Researcher: The target is V-type ATP synthase subunit D (atpD) from Coprothermobacter proteolyticus: MASTVSPNRMTLLALKRRYTISKRGLKLLKDKLEAMVKAFRDLYTEFDRERRYIEELMEAFVELLNQYESETSPAVRDRIRSMQLFQVEYELSTRMVFNIKVPFLDVSLKRMDIPDLYLQTGPAFYKALSVYEELLPHLLKLASLRNALHMMSVEIEKTRRRSNALEYNVVPELERTIKWVQQYLDEMERSQTVRIMKVKSMLEKERGNA

The starting antibody Fv, numbered sequentially along each chain, is: VH: QVELVQSGAEVKKPGESLKISCKGSGYRFTSYWIGWVRQAPGKGLEWMGFIYPGDSNTRYSPSFQGQVTISADKSISTAYLQWSSLKASDTAMYYCARETYTITPDTEAYWYFDYWGQGTLVTVSS VL: DIALTQPASVSGSPGQSITISCTGTSYDVGGYKYVNWYQQHPGKAPKLMIYEVSNRPSGVSNRFSGSKSGNTASLTISGLQAEDEADYYCSSYDSGLNAYVFGGGTKLTVL

Folding the sequences together gives this model.
Amino acid sequence: MASTVSPNRMTLLALKRRYTISKRGLKLLKDKLEAMVKAFRDLYTEFDRERRYIEELMEAFVELLNQYESETSPAVRDRIRSMQLFQVEYELSTRMVFNIKVPFLDVSLKRMDIPDLYLQTGPAFYKALSVYEELLPHLLKLASLRNALHMMSVEIEKTRRRSNALEYNVVPELERTIKWVQQYLDEMERSQTVRIMKVKSMLEKERGNA
Amino acid sequence: QVELVQSGAEVKKPGESLKISCKGSGYRFTSYWIGWVRQAPGKGLEWMGFIYPGDSNTRYSPSFQGQVTISADKSISTAYLQWSSLKASDTAMYYCARETYTITPDTEAYWYFDYWGQGTLVTVSS
Amino acid sequence: DIALTQPASVSGSPGQSITISCTGTSYDVGGYKYVNWYQQHPGKAPKLMIYEVSNRPSGVSNRFSGSKSGNTASLTISGLQAEDEADYYCSSYDSGLNAYVFGGGTKLTVL
Repeated sequence: MASTVSPNRMTLLALKRRYTISKRGLKLLKDKLEAMVKAFRDLYTEFDRERRYIEELMEAFVELLNQYESETSPAVRDRIRSMQLFQVEYELSTRMVFNIKVPFLDVSLKRMDIPDLYLQTGPAFYKALSVYEELLPHLLKLASLRNALHMMSVEIEKTRRRSNALEYNVVPELERTIKWVQQYLDEMERSQTVRIMKVKSMLEKERGNA
Repeated sequence: QVELVQSGAEVKKPGESLKISCKGSGYRFTSYWIGWVRQAPGKGLEWMGFIYPGDSNTRYSPSFQGQVTISADKSISTAYLQWSSLKASDTAMYYCARETYTITPDTEAYWYFDYWGQGTLVTVSS
Repeated sequence: DIALTQPASVSGSPGQSITISCTGTSYDVGGYKYVNWYQQHPGKAPKLMIYEVSNRPSGVSNRFSGSKSGNTASLTISGLQAEDEADYYCSSYDSGLNAYVFGGGTKLTVL
């Protein structure tokens, strides 16, 4: 690397300028990484709470579905399977997470009015509908949170790679090159000073002989 | 190289106050939680709590809430564990430990203690 | 609420494989939850041996392996050596509570 750099005063000043900019950039990347990892942990906590709650709802839902199957004849179950029990409304929105635009799917359910159903089913069916009505929006929220975590993890890794490149490659190389150029210039300056002193000594000797 | 260096052993009487320290070096101190773990003589490890020095956010185990104070001075990269009034039952080895993390390609995240201090023995006897 | 149960002691002869169990609940060990393992020699600080059920940090021998089945995590030490004689602790982290717990510890004796 030092063999590709011309050791002069202008080059030294340019290298020192690059060094200062690189050190400032490294600090900013480390600050950014710290903030992103903290935000990731907060979002991961929200994700894990949702996942845990969904596990509880799913367990309850499966239990109610088993009760529904024991309470309801196969013919009625087949009829219900062909019905539209909910009207699903959704909206795609965007949430900013540490300067990253993350899509979120907001869902609401509206239960359809089916008046004859009371006569054909037991209580487990209606309890299952209530649990599903809560479960589906939470499942879609979980999917949105997982996507947000993924997008953040990609940016964290990219920022970590940039920070490492500056810290372990770019900055050390600049330090080494600056040191080499400085030492070269100091040696040239010392050599020139010795020549000037020798010329002055020779001139003083000529005046004294004169 | 990551290193956690704790303050030296302490011998105290019941009712006295005490503040022990854990100095972190070789890494960005403000970016990692520092935990405190107690080990009574001949007993197992007990998590007491931890602190995030970057913002002083602190969490305590329910077993230790109100019994100790965890703090940090980020300007000198040091975390502290403090008692206002020691009891004989506080006799134990106290470790500090740095929490770190792994984020997998599947976007799962795991937290654990990767580096531990050497321990500070606190003896409380009359 | 987290409670991790470990056997008080296990023993084995050099060259054998041994397994240390850590039993919890579906909220701390079961499902998609994970367990970390720490080794502690007498008078020394604990050392991380396994994180996230089965992952080894660099510098930890491949003789140490972790696994999970149901609500029980296991640490297996193959090719048992005298230097493996130590106390072993499992630990679980609850991200929702932002809190840790340790198991009671298992003393491994090499005969």

Modeller: All structures, and all verdicts on whether binding rises, falls or holds, are computed rather than measured.

Researcher: What does heavy Y101Q do in CDR-H3?

Modeller: It is predicted to be very harmful. The tyrosine rests against target V37 and hydrogen-bonds to target R160, while the glutamine variant has no reliable placement. Glutamine can still form hydrogen bonds, so the missing ring may be what matters.

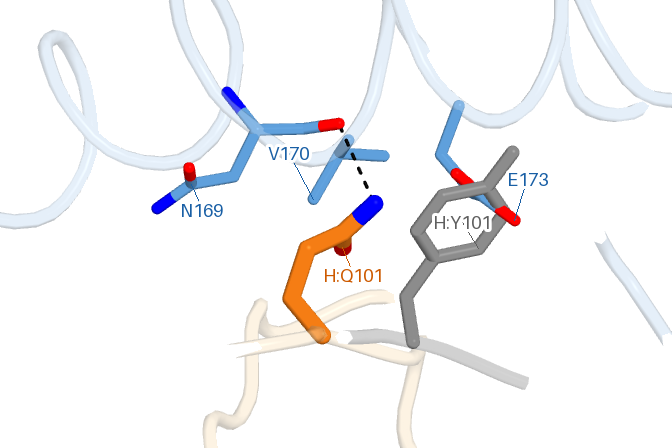
Heavy Y101Q, with the old binder overlaid on the new pose, shows the old side chain in gray, the new in orange and target N169, V170 and E173 in blue. Each close-up shows one of several predicted models, with close polar atoms joined by dashes; the text goes by what most predictions agree on, which may be fewer bonds.

Researcher: And heavy T107A, in the same loop?

Modeller: That is a predicted gain, and it becomes the baseline. Alanine keeps threonine's packing against target L149 and H150 and adds a backbone hydrogen bond to target R146. The smaller side chain may let the loop settle differently. Heavy Y101 loses its bond to target R160, and heavy E108 its salt bridge to target R51, so neither link seems essential.

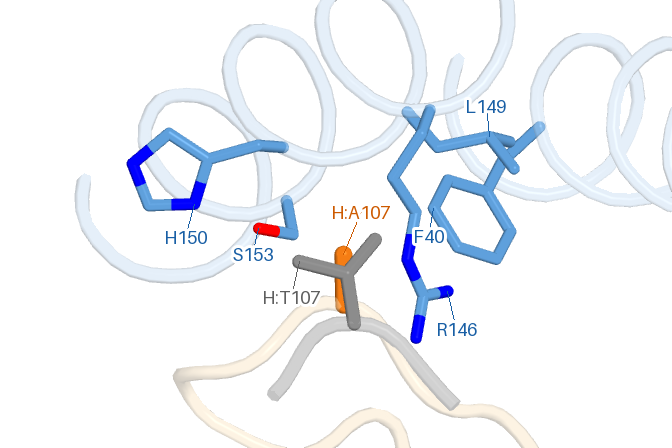
Heavy T107A is shown with target F40, R146, L149, H150 and S153.

Researcher: How does heavy F50D fare in CDR-H2?

Modeller: Predicted affinity is far lower. Phenylalanine only grazes target R41, yet with aspartate the docking becomes uncertain. So faint a contact explains little; perhaps the ring supports the antibody's own loops in a way a charged group cannot.

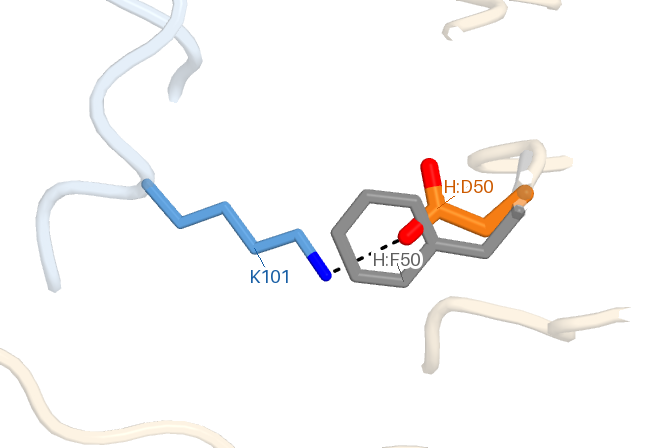
Heavy F50D is overlaid on the new pose beside target K101.

Researcher: What about heavy T104W in CDR-H3?

Modeller: This variant is a much poorer predicted binder. Threonine just brushes target S153, and tryptophan leaves no trustworthy complex to inspect. The contacts don't explain the loss.

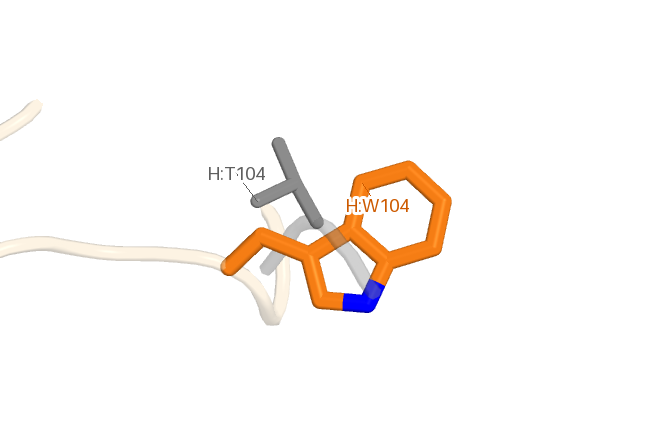
Heavy T104W is overlaid on the new pose, with no target residue near enough to draw.

Researcher: And phenylalanine there, heavy T104F?

Modeller: It gives a large predicted loss too. Threonine's light touch on target S153 again gives way to an uncertain arrangement, with no evident cause.

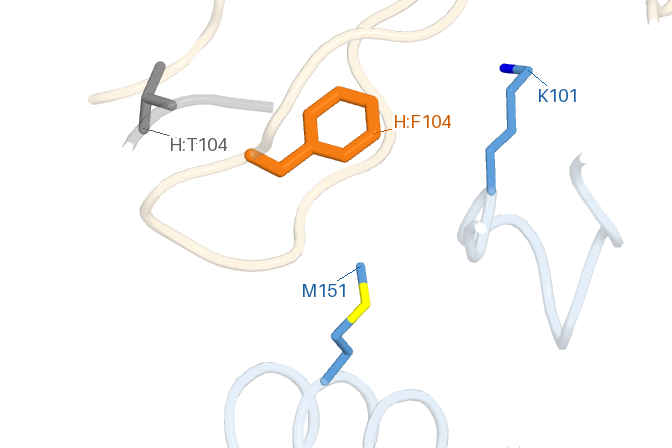
Heavy T104F is overlaid on the new pose near target K101 and M151.

Researcher: What does heavy T104Y do?

Modeller: The modelled interaction gets stronger, and this swap joins heavy T107A in the baseline. Where threonine hardly reaches target S153, tyrosine makes a backbone hydrogen bond to it. Given the other two rings, neither bulk nor aromaticity alone explains this. The hydroxyl distinguishes tyrosine from phenylalanine and may favor a useful loop shape, but the contacts don't establish its role.

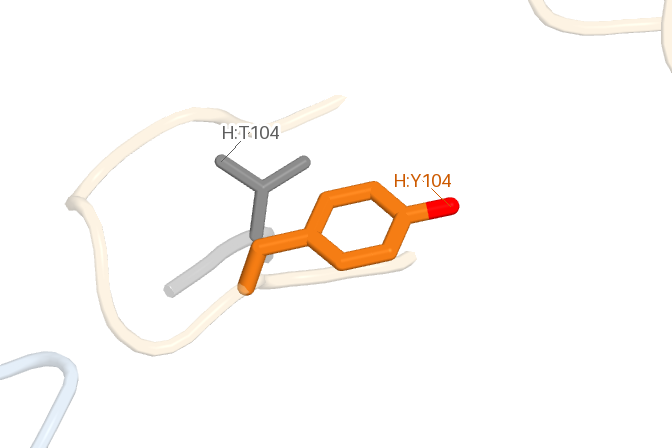
Heavy T104Y is shown with no target residue near enough to draw.

Researcher: How about heavy D55M in CDR-H2?

Modeller: Predicted affinity falls sharply. Aspartate lies against target K38 and forms a salt bridge with it, whereas the methionine variant cannot be placed with confidence. That lysine probably needs a negative partner, which a neutral, oily side chain cannot supply.

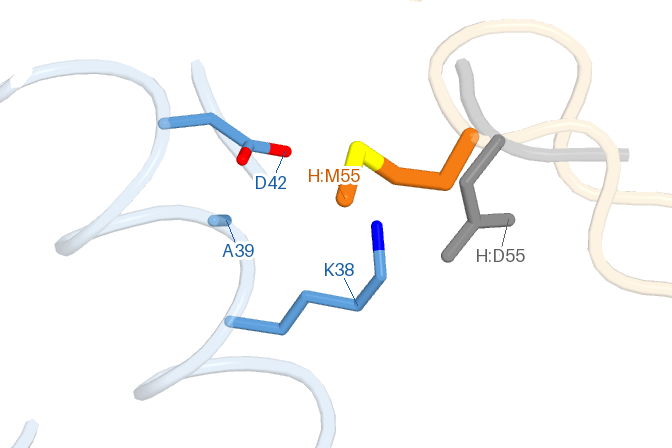
Heavy D55M is overlaid on the new pose with target K38, A39 and D42.

Researcher: What happens with heavy R28T in CDR-H1 together with light G96A in CDR-L3?

Modeller: The pair is predicted to be harmless but no real help, so the baseline stays. Arginine packs against target K30 and D31, hydrogen-bonds to that lysine's backbone and forms salt bridges with target D31 and E34. Threonine holds no lasting contact.

Light A96 keeps glycine's backbone hydrogen bonds to target D48 and R49, and adds packing against both and target R52. Elsewhere, heavy I103 gains contact with target I156, and heavy R59 nears the like-charged target R49. Light S95 loses its packing against target D48, and light N98 its bond to target R41. Gains may offset losses, but neither swap is isolated.

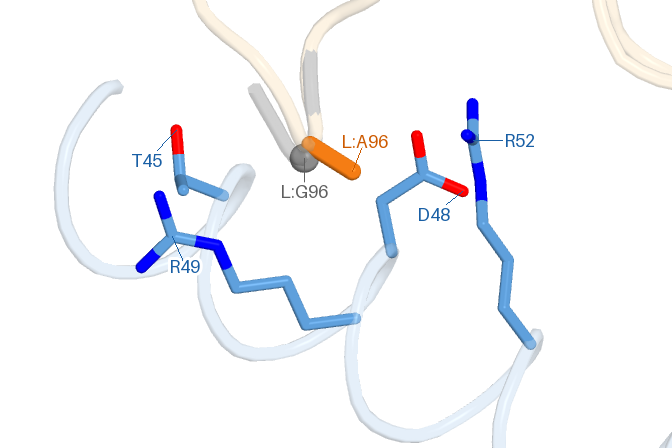
Light G96A is shown with target T45, D48, R49 and R52.

Researcher: And heavy R28H alone?

Modeller: The modelled interaction gets much weaker. Arginine's network with target K30, D31 and E34 gives way to an unresolved binding mode. Histidine is shorter and mostly neutral, so it may serve those acids poorly. Yet threonine also gives up the salt bridges, so either light G96A compensates in that variant or histidine brings a problem of its own.

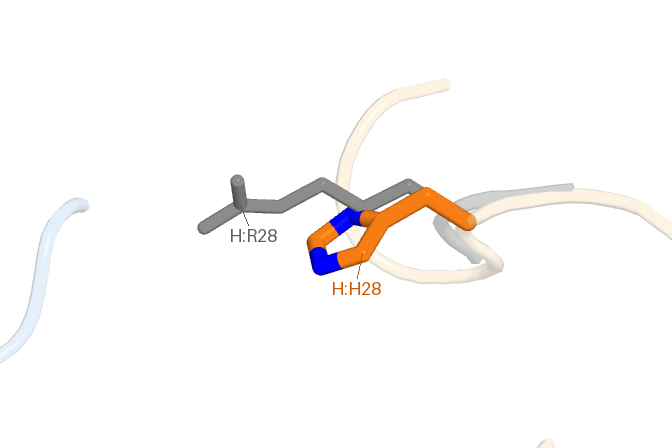
Heavy R28H is overlaid on the new pose, with no target residue in drawing range.

Researcher: Back in CDR-H3, what does heavy I103M do?

Modeller: It is predicted to be strongly harmful. Isoleucine nestles against target V37, F40 and S153; methionine yields no dependable fit. Both are hydrophobic, which suggests this helical surface prefers a compact, branched shape to a longer, flexible one.

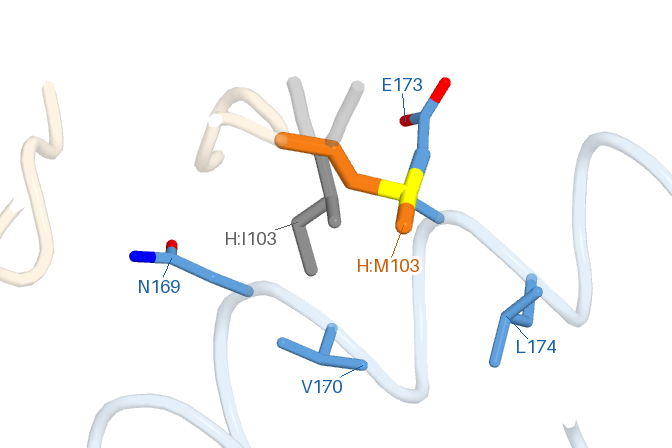
Heavy I103M is overlaid on the new pose near target N169, V170, E173 and L174.

Researcher: What about heavy S31D in CDR-H1?

Modeller: That is a large predicted loss. Serine sits against target E34, and with aspartate the antibody's position is in doubt. Repulsion between neighboring acids is a plausible cause.

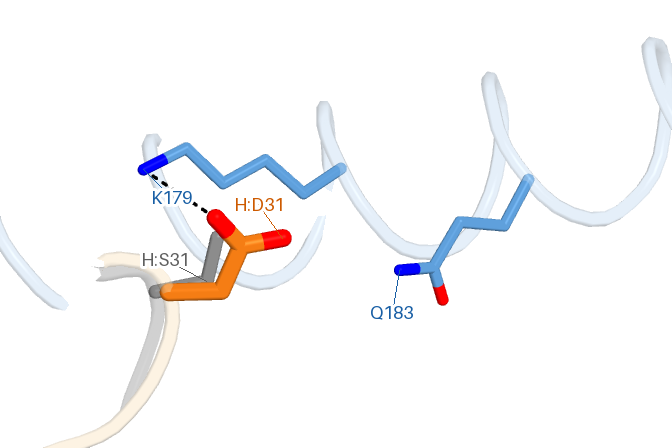
Heavy S31D is overlaid on the new pose beside target K179 and Q183.

Researcher: How does light Y27R in CDR-L1 fare with light G96S?

Modeller: Predicted affinity is slightly higher, and both swaps enter the baseline. Light R27 trades tyrosine's packing against target R52 for a backbone hydrogen bond, though it brings two positive charges close. Light S96 retains the backbone bonds to target D48 and R49, packs against both and hydrogen-bonds to target R52. A small polar side chain plausibly suits this charged patch, but neither swap can take the credit alone.

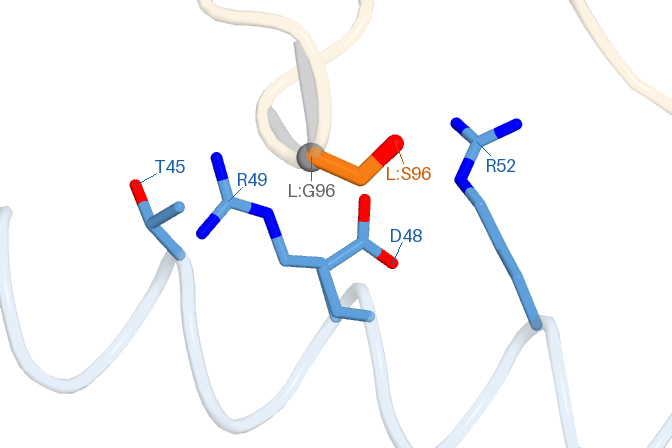
Light G96S is shown with target T45, D48, R49 and R52.

Researcher: What does heavy E99Q do in CDR-H3?

Modeller: It makes a far poorer predicted binder. Glutamate forms a salt bridge with target R41, and no convincing complex emerges with glutamine. Their shapes are nearly identical, which points to the charge.

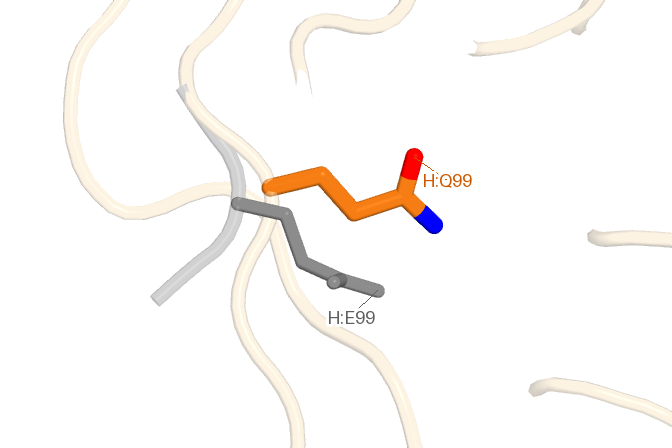
Heavy E99Q is overlaid on the new pose, with no target residue close enough to show.

Researcher: And heavy Y52R in CDR-H2 with the reversal light R27Y?

Modeller: Together they are predicted to be very harmful. In the baseline, heavy Y52 leans on target K38 and light R27 has its backbone bond to target R52; the variant's contacts are too uncertain to read. Arginine beside that lysine could be repelled, though the two swaps' effects cannot be separated.

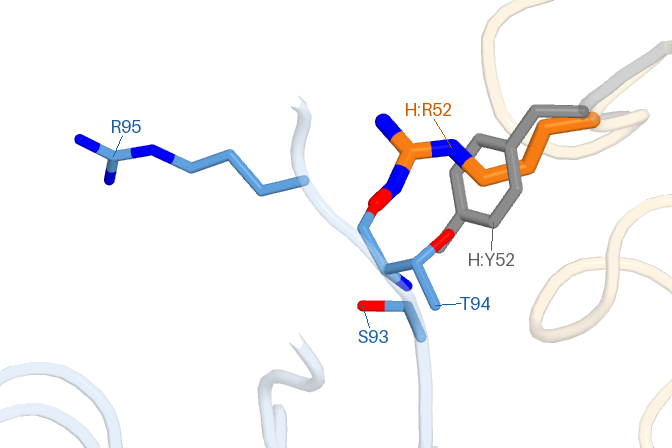
Heavy Y52R is overlaid on the new pose near target S93, T94 and R95.

Researcher: Which variant ranks highest overall?

Modeller: The one carrying heavy T104Y and T107A with light Y27R and G96S. It is a far better predicted binder than the start, with a confidently modelled interface: VH: QVELVQSGAEVKKPGESLKISCKGSGYRFTSYWIGWVRQAPGKGLEWMGFIYPGDSNTRYSPSFQGQVTISADKSISTAYLQWSSLKASDTAMYYCARETYTIYPDAEAYWYFDYWGQGTLVTVSS VL: DIALTQPASVSGSPGQSITISCTGTSRDVGGYKYVNWYQQHPGKAPKLMIYEVSNRPSGVSNRFSGSKSGNTASLTISGLQAEDEADYYCSSYDSSLNAYVFGGGTKLTVL

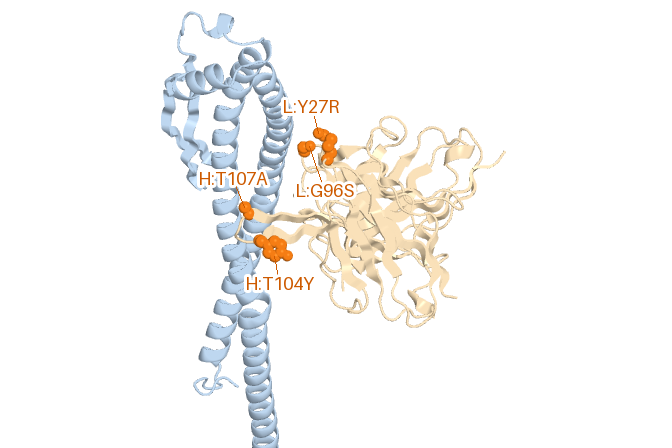
The whole final complex shows the target in pale blue, the binder in pale orange and side chains differing from the start as orange spheres.

Researcher: What does this target want from a binder?

Modeller: The predictions favor matching the charges along its helices: acids at heavy 55 and 99 for target K38 and R41, and, less certainly, arginine at heavy 28 for target D31 and E34. Around target V37 and F40, they favor an aromatic ring at heavy 101 and branched isoleucine at heavy 103. Near target H150 and S153, they prefer small alanine at heavy 107 and specifically tyrosine at heavy 104. Light R27 and S96, as a pair, add a little around target R52.

They argue against neutralizing those two acids, adding aspartate at heavy 31 or 50, and possibly placing a positive charge at heavy 52. Even similar side chains are unsafe substitutes in CDR-H3, as methionine at heavy 103 and phenylalanine at heavy 104 illustrate.